# Computational design of a minibinder against a PadR family transcriptional regulator

The target is a PadR family transcriptional regulator from Candidatus Bathyarchaeota archaeon.

Target sequence: MAGRKSCAVRLSVFKGKEAKRNRMVFQVLAEKSPQTAWKMFKELKKQKGLTKLDYGVLIDRINDLYESDYLMKVGETKTMPGTETGLYQLTPRAELAVILDKTDLDKFVKTADYHRIFMALEAFQNPKQ

Starting binder, 69 residues: DFVAALVKKMAELGLTRQQQMKIVLAVILGMYLEYRRRREYGEDTEEEFAEEIEEFIDEYLAEEEAAEQ

In silico complex, binder last:
Amino acid sequence: MAGRKSCAVRLSVFKGKEAKRNRMVFQVLAEKSPQTAWKMFKELKKQKGLTKLDYGVLIDRINDLYESDYLMKVGETKTMPGTETGLYQLTPRAELAVILDKTDLDKFVKTADYHRIFMALEAFQNPKQ
Amino acid sequence: DFVAALVKKMAELGLTRQQQMKIVLAVILGMYLEYRRRREYGEDTEEEFAEEIEEFIDEYLAEEEAAEQ
């Protein structure tokens, strides 16, 4: 087996030293979307262990995720007089990444539930009738 | 090809977004079964398989955008 992880594969967004921060951003937007970076920052700082989170660090993470197609801007709003800022939400790419990250592929392989769904999908694509 | 046909079929069936994500996950599960087979013979790495998954996601999203879903 490819180790004892719940998923034998890790997408690039969940690898390395930024993986925890990326998960935190995804979690905050999954709970409430769309949000400005400032609102996301305030929500994250409420969590235990994150009261010292630096806003610049969060902005860097949001920008990288936006450039990598994990976040999208869905509007603009004003958070300060005369200043407009983007409203962010998860892209479908991020939604799939989160679902895959939470899925225990080894367990599902053993139960065969998703294997049967996969075979039914192939029957849909190539009906012999 | 396969991804285009999958997106088209899901649209014909009028599946909800949650149903579509479940089916996409089932496809990824099938890819994982094939990866485990290759891994038994030392023919693939976790990194190579992760790239395969990301390519599939890219194709799915491109086809879904083209279908205006």

The structures and every statement about binding below come from computation, not from experiment.

## Helices 2 and 3 beside P92–I99

The first step made one mutation, M21->Y, in helix 2 of the binder. The starting design had no reliably predicted placement on the target, so the contacts of M21 could not be described. Predicted affinity rose, and Y21 was carried forward in the current lead. The new tyrosine lay against P92, E95, L96 and I99 of a target helix and formed a hydrogen bond with E95. A likely reason is that tyrosine combines an aromatic ring with a polar hydroxyl, which suits a patch where nonpolar residues surround a glutamate.

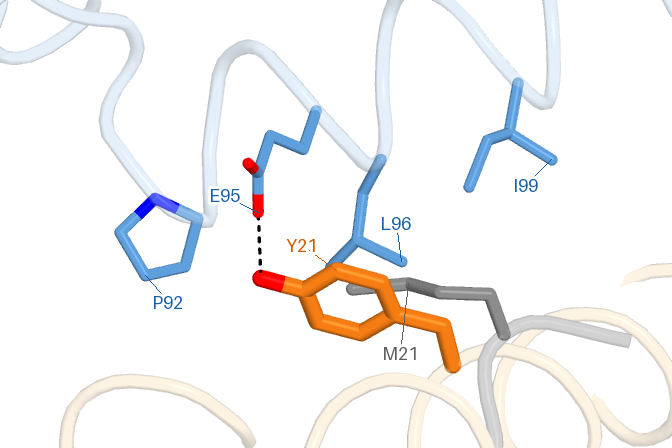
Close-up of M21->Y with target residues P92, E95, L96 and I99; the old side chain is gray, the new one orange and the target's residues blue. Each close-up shows one of several predicted models, with close polar atoms joined by dashes; the text goes by what most predictions agree on, which may be fewer bonds.

The second step combined V24->L/E46->M/L61->D. In the current lead, the binder's V24 in helix 2 rested on the target's L96. In helix 3, E46 met V9 in a target loop and L61 covered P92 and R93. The triple mutant was far inferior by the score, and the current lead was kept. No trustworthy placement was predicted, so the new contacts are unknown. L61->D put a charge where a nonpolar side chain had covered P92, which may have hurt, but the three mutations were not separated.

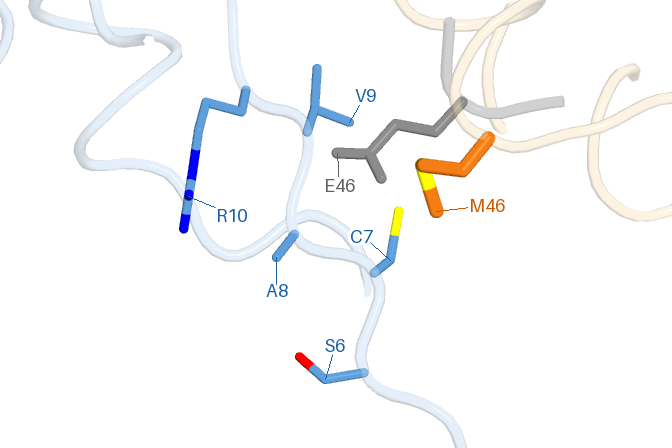
Close-up of E46->M with target residues S6, C7, A8, V9 and R10.

## Around F124 and the V9–K15 loop

Next came L6->M/A26->L. L6, in helix 1 of the binder, sat against the target's F124, while A26, in helix 2, made only slight contact with L121. The pair was predicted to strengthen binding and became part of the current lead. M6 kept the contact with F124, and L26 reached I117, A120 and L121, though still lightly. The larger nonpolar side chain at position 26 probably suited these target residues better than alanine did, but the pair was tested only together.

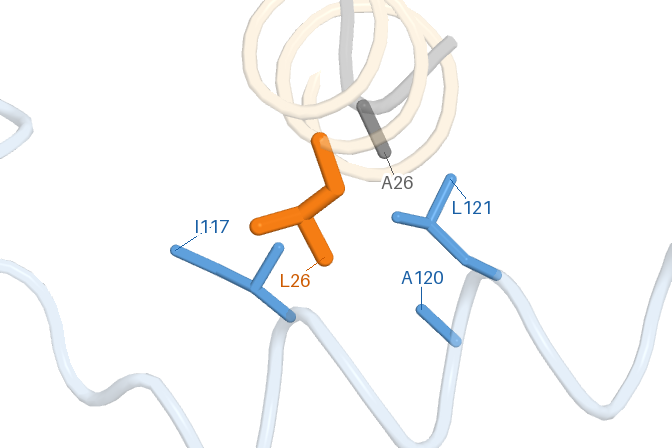
Close-up of A26->L with target residues I117, A120 and L121.

The following step was M6->W/R17->V/I53->Y. M6 lay on F124, R17 in helix 2 grazed P92, and I53 in helix 3 had light contact with V9, L11 and L100 of the target. Predicted affinity fell steeply, and the current lead did not change. The mutant had no dependable predicted placement, so there were no new contacts to compare. Both aromatic replacements are bulkier than the residues they replaced and may have fitted poorly, but nothing here shows which of the three mutations mattered.

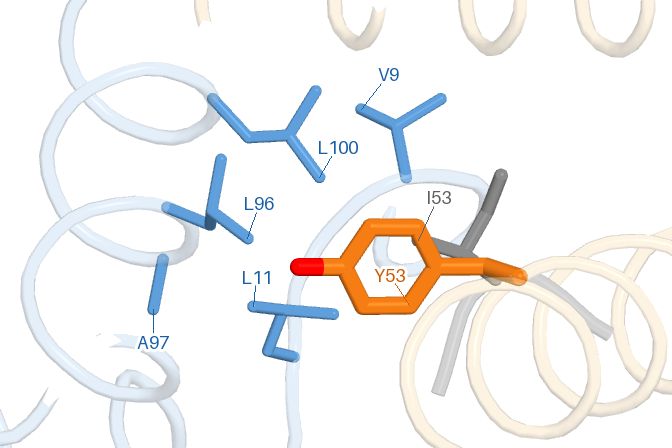
Close-up of I53->Y with target residues V9, L11, L96, A97 and L100.

A5->N/I23->L/E47->D was then tried on the current lead. A5 in helix 1 had no lasting contact with the target. I23 in helix 2 rested on F124, and E47 in helix 3 came only lightly against K15. By the score the triple mutant was superior, and all three mutations were carried forward. N5 now met P127, L23 stayed on F124, and D47 formed a salt bridge with K15. Elsewhere, the binder's V27 gained contact with F124, I53 with L11, and R36 a salt bridge with D106. The opposite charges of D47 and K15 probably helped, although glutamate carries the same charge and the share of each mutation is unknown.

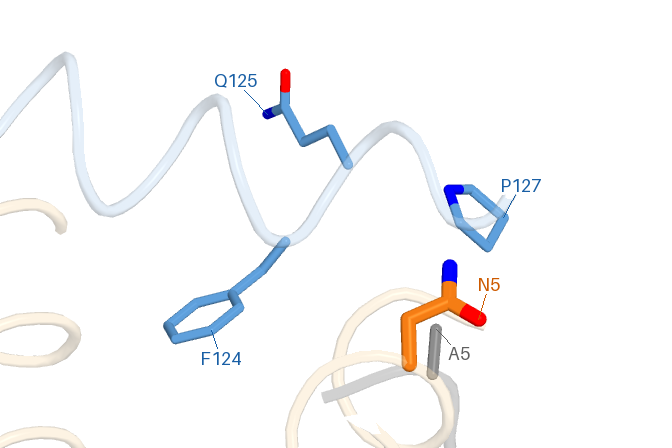
Close-up of A5->N with target residues F124, Q125 and P127.

A single mutation followed, L23->F, at the helix 2 position that had just become leucine and that lay against F124. Predicted binding was reduced, and L23 was retained. F23 still rested on F124, but the neighboring V27 of the binder lost its own contact with that residue. The larger phenylalanine may have crowded V27 away. An aromatic side chain facing the target's aromatic residue was therefore no gain by itself.

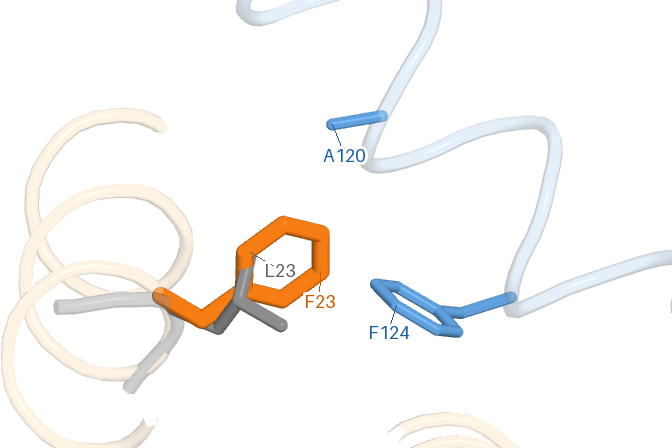
Close-up of L23->F with target residues A120 and F124.

## Polar and nonpolar contacts along helices 2 and 3

The next step returned to position 21 with Y21->L/E46->R. Y21 covered P92, E95, L96 and I99 and held its hydrogen bond to E95, while E46 in helix 3 lay on C7. The double mutant was far inferior by the score, and the current lead stood. L21 kept only L96, whereas R46 touched both C7 and V9. Several nonpolar contacts of helices 2 and 3 shifted, and the salt bridge between the binder's R36 and the target's D106 was lost. Leucine has no hydroxyl to bond with E95, a probable part of the loss, though the effect of E46->R was not isolated.

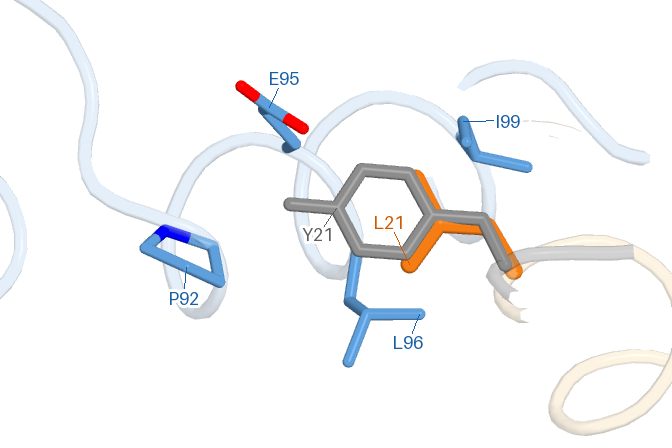
Close-up of Y21->L with target residues P92, E95, L96 and I99.

M6->W/I28->W/A50->E came next. M6 sat on F124, I28 in helix 2 lightly met L100, and A50 in helix 3 had slight contact with V9, R10, L11 and K15. The combination was predicted to weaken binding greatly, so it was not kept. Yet the new side chains made more contacts of their own: W6 with L121, F124 and Q125; W28 with L96 and L100; and E50 with R10, including a hydrogen bond to its backbone, plus a salt bridge to K15. Contacts from N5 to P127 and from L26 to I117 disappeared. The bulk of the two tryptophans may have disturbed the surrounding fit, but the contacts alone do not explain so large a drop.

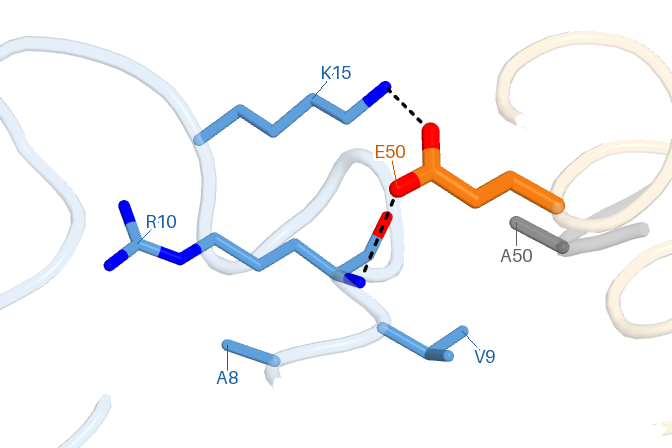
Close-up of A50->E with target residues A8, V9, R10 and K15.

The next pair was Y32->G/L61->M. Y32, in helix 2, lay against L105, D106 and V109 and hydrogen-bonded to D106; L61, in helix 3, covered P92 and R93. Predicted affinity dropped sharply, leaving the current lead in place. G32 kept only a faint contact with V109, while M61 held both P92 and R93. Among the other changes, N5 lost P127, L25 lost T103 and I53 lost L100, while K9 gained P127 and I28 gained L100. Glycine has no side chain to replace the ring and hydroxyl of tyrosine, so Y32->G is the likelier cause, although the two mutations were never tested apart.

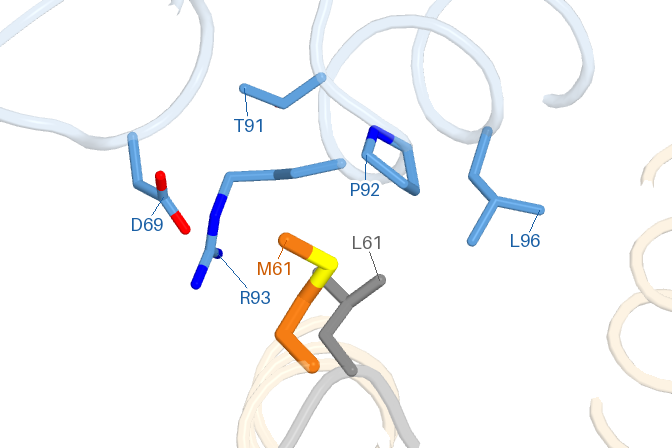
Close-up of L61->M with target residues D69, T91, P92, R93 and L96.

## Positions 17 and 26 of helix 2

R17->Q was made alone. R17 only brushed P92 in the current lead. The mutant was inferior by the score, and arginine was kept. Q17 had slight contact with both P92 and E95, while L25, also in helix 2, lost its contact with T103 in a target loop. The swap removed a positive charge, but contacts this weak give no clear reason for the result.

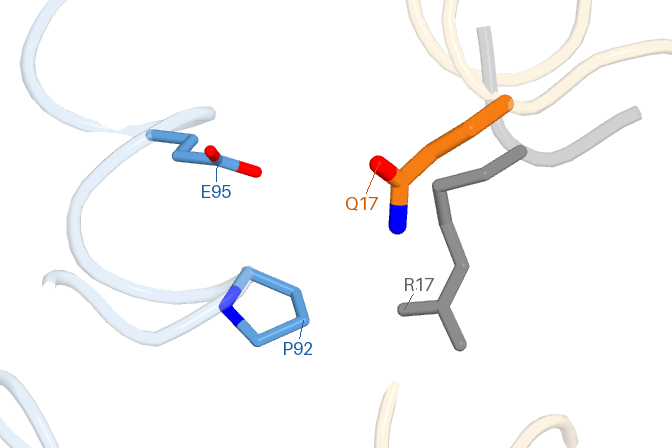
Close-up of R17->Q with target residues P92 and E95.

Another single mutation, L26->G, tested the helix 2 position where leucine rested on I117. It was predicted to weaken binding, and L26 stayed in the current lead. G26 made only light contact with I117 and L121, and two other binder contacts were lost: N5 with P127 and V27 with F124. The simplest inference is that glycine gave up the nonpolar side chain that leucine offered to I117.

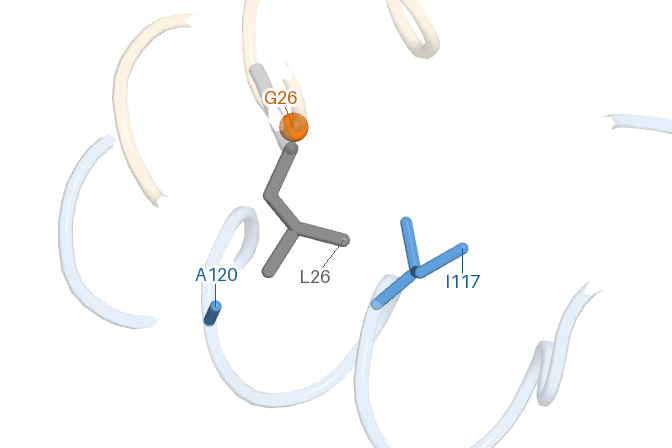
Close-up of L26->G with target residues I117 and A120.

## Helix 2 along L100–Y114

The next step joined D1->S/L29->G/E55->R. D1, in a loop at the start of the binder, and E55, in helix 3, had no lasting contact with the target, while L29 in helix 2 lay on F108. Predicted binding was improved, and the triple mutant became the current lead. S1 and R55 were still without steady contacts, and G29 made only slight contact with F108 and V109. However, L25 and L26 now both rested on F108, and I28 on L100, while I53 lost L100. The smaller glycine may have made room for these neighbors, but the contributions of D1->S and E55->R cannot be ruled out.

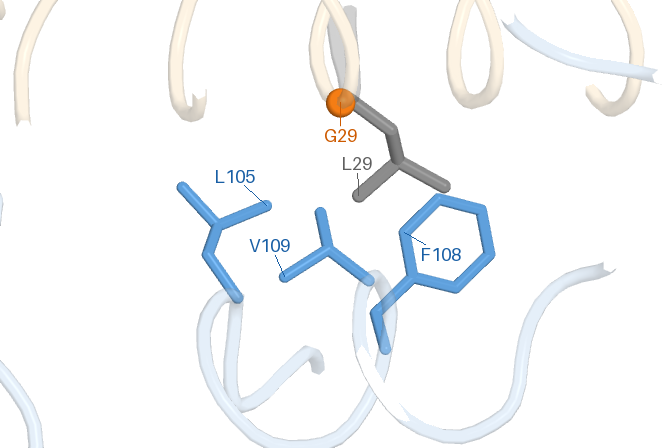
Close-up of L29->G with target residues L105, F108 and V109.

Y32->L/R36->G then changed two helix 2 residues that both engaged D106. Y32 also covered L105 and V109, and R36 held a salt bridge to D106. The double mutant was inferior by the score, and the current lead was unchanged. L32 still lay against L105 and V109 but no longer contacted D106, and G36 had no lasting contact at all. Losing both polar partners of the acidic D106 is a likely reason, though the pair does not show which loss weighed more.

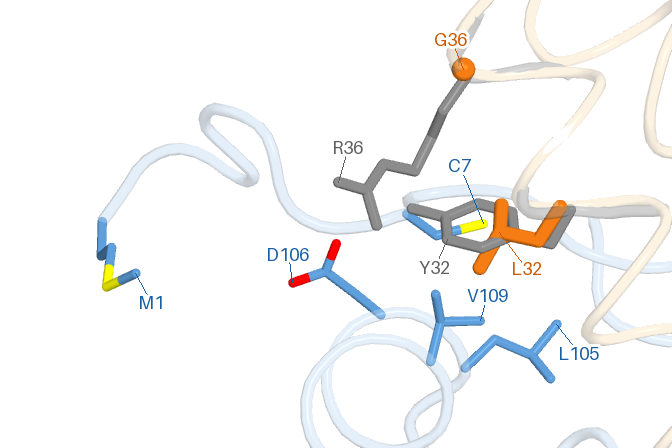
Close-up of Y32->L and R36->G with target residues M1, C7, L105, D106 and V109.

R17->Q was repeated on the newer lead, in which R17 had no steady contact with the target. This time predicted binding was unchanged, and arginine was kept. Q17 slightly touched P92 and E95; I53 gained contact with L100 as I28 lost it. That even exchange fits the flat result, but the contacts do not show why the same mutation had been unfavorable earlier.

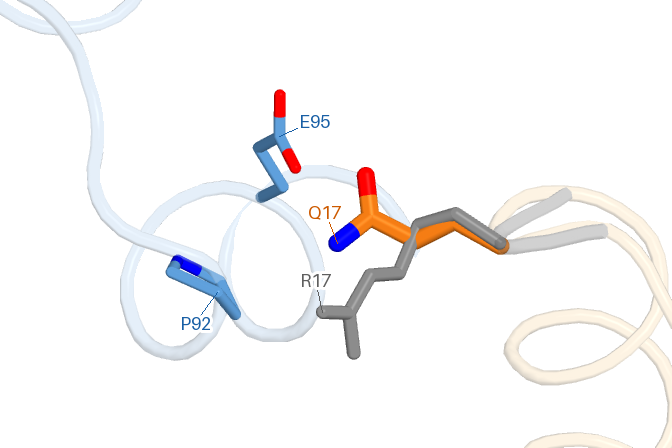
Close-up of R17->Q, made in the newer lead, with target residues P92 and E95.

In the next step, K9->Y/I28->V/L33->I, K9 of helix 1 lay along F124, I28 of helix 2 on L100, and L33 of helix 2 on V109 and Y114. Predicted affinity held level, and the current lead was retained. Y9 met A123 as well as F124, V28 met L105 as well as L100, and I33 kept both of its partners. Positions 28 and 33 remained nonpolar and similar in size, which probably explains why little changed there.

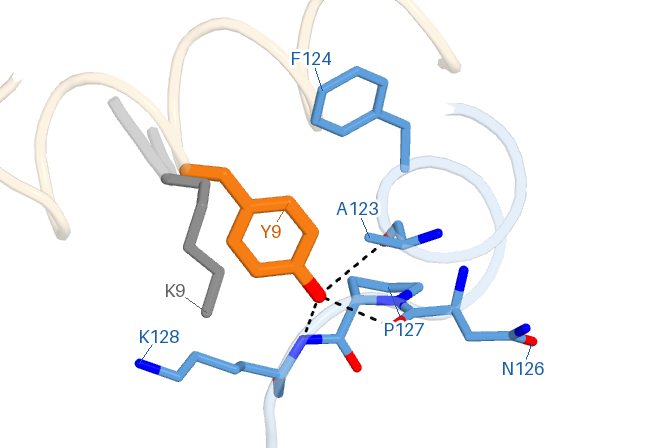
Close-up of K9->Y with target residues A123, F124, N126, P127 and K128.

R17->Q/L33->I paired two mutations already seen. R17 had no steady contact, and L33 rested on V109 and Y114. Predicted binding was again essentially the same, so neither was adopted. Q17 lightly touched E95 and I33 kept L33's partners, while I28 lost L100. Leucine and isoleucine are nonpolar isomers, so a similar result at position 33 is unsurprising.

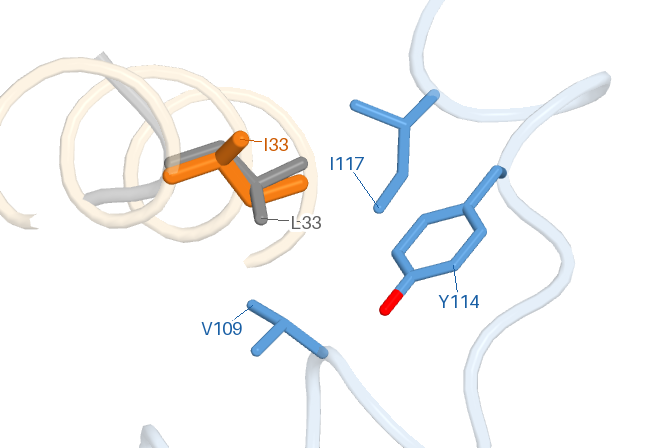
Close-up of L33->I with target residues V109, Y114 and I117.

## The best design overall

The D1->S/L29->G/E55->R step gave the best design of the series, far superior by the score to the starting binder and with a confidently predicted interface. It also carries M21->Y, L6->M, A26->L, A5->N, I23->L and E47->D.

Final binder: SFVANMVKKMAELGLTRQQQYKLVLLVIGGMYLEYRRRREYGEDTEDEFAEEIERFIDEYLAEEEAAEQ

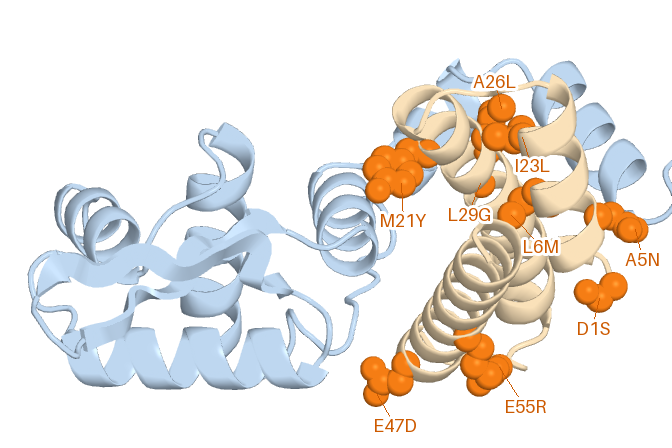
The whole final complex, with the target in pale blue, the binder in pale orange and the side chains that differ from the start as orange spheres.

## What this target wants from a binder

The predictions favor a helix 2 that is nonpolar along most of its target-facing side, with polar groups at a few chosen places. V24 lies on L96, L25 and L26 on F108, V27 on L121 and F124, and L33 on V109 and Y114. Position 26 calls for a nonpolar side chain, since glycine alone was unfavorable. Position 23 favors leucine over phenylalanine, while position 33 accepts leucine or isoleucine.

Tyrosine is favored at positions 21 and 32, where it can cover nonpolar residues and also bond with E95 or D106. Its replacements scored worse each time, though always alongside another mutation. R36 adds a positive charge opposite D106.

On helix 1, F2, M6 and K9 gather around F124. Tryptophan at position 6 appeared only in combinations that fared badly, so it is a doubtful choice, not a proven fault. On helix 3, the design pairs D47 with K15 and D58 with R93, while E54 hydrogen-bonds to S12 and L61 covers P92 and R93. An aspartate at position 61 is best avoided, with the caution that it was tested only in a group.

Two broader cautions follow. Extra bulk or extra contacts did not ensure a better prediction, as the step with two tryptophans showed. And the effect of a mutation can depend on the rest of the design: R17->Q was unfavorable in one lead and neutral in the next.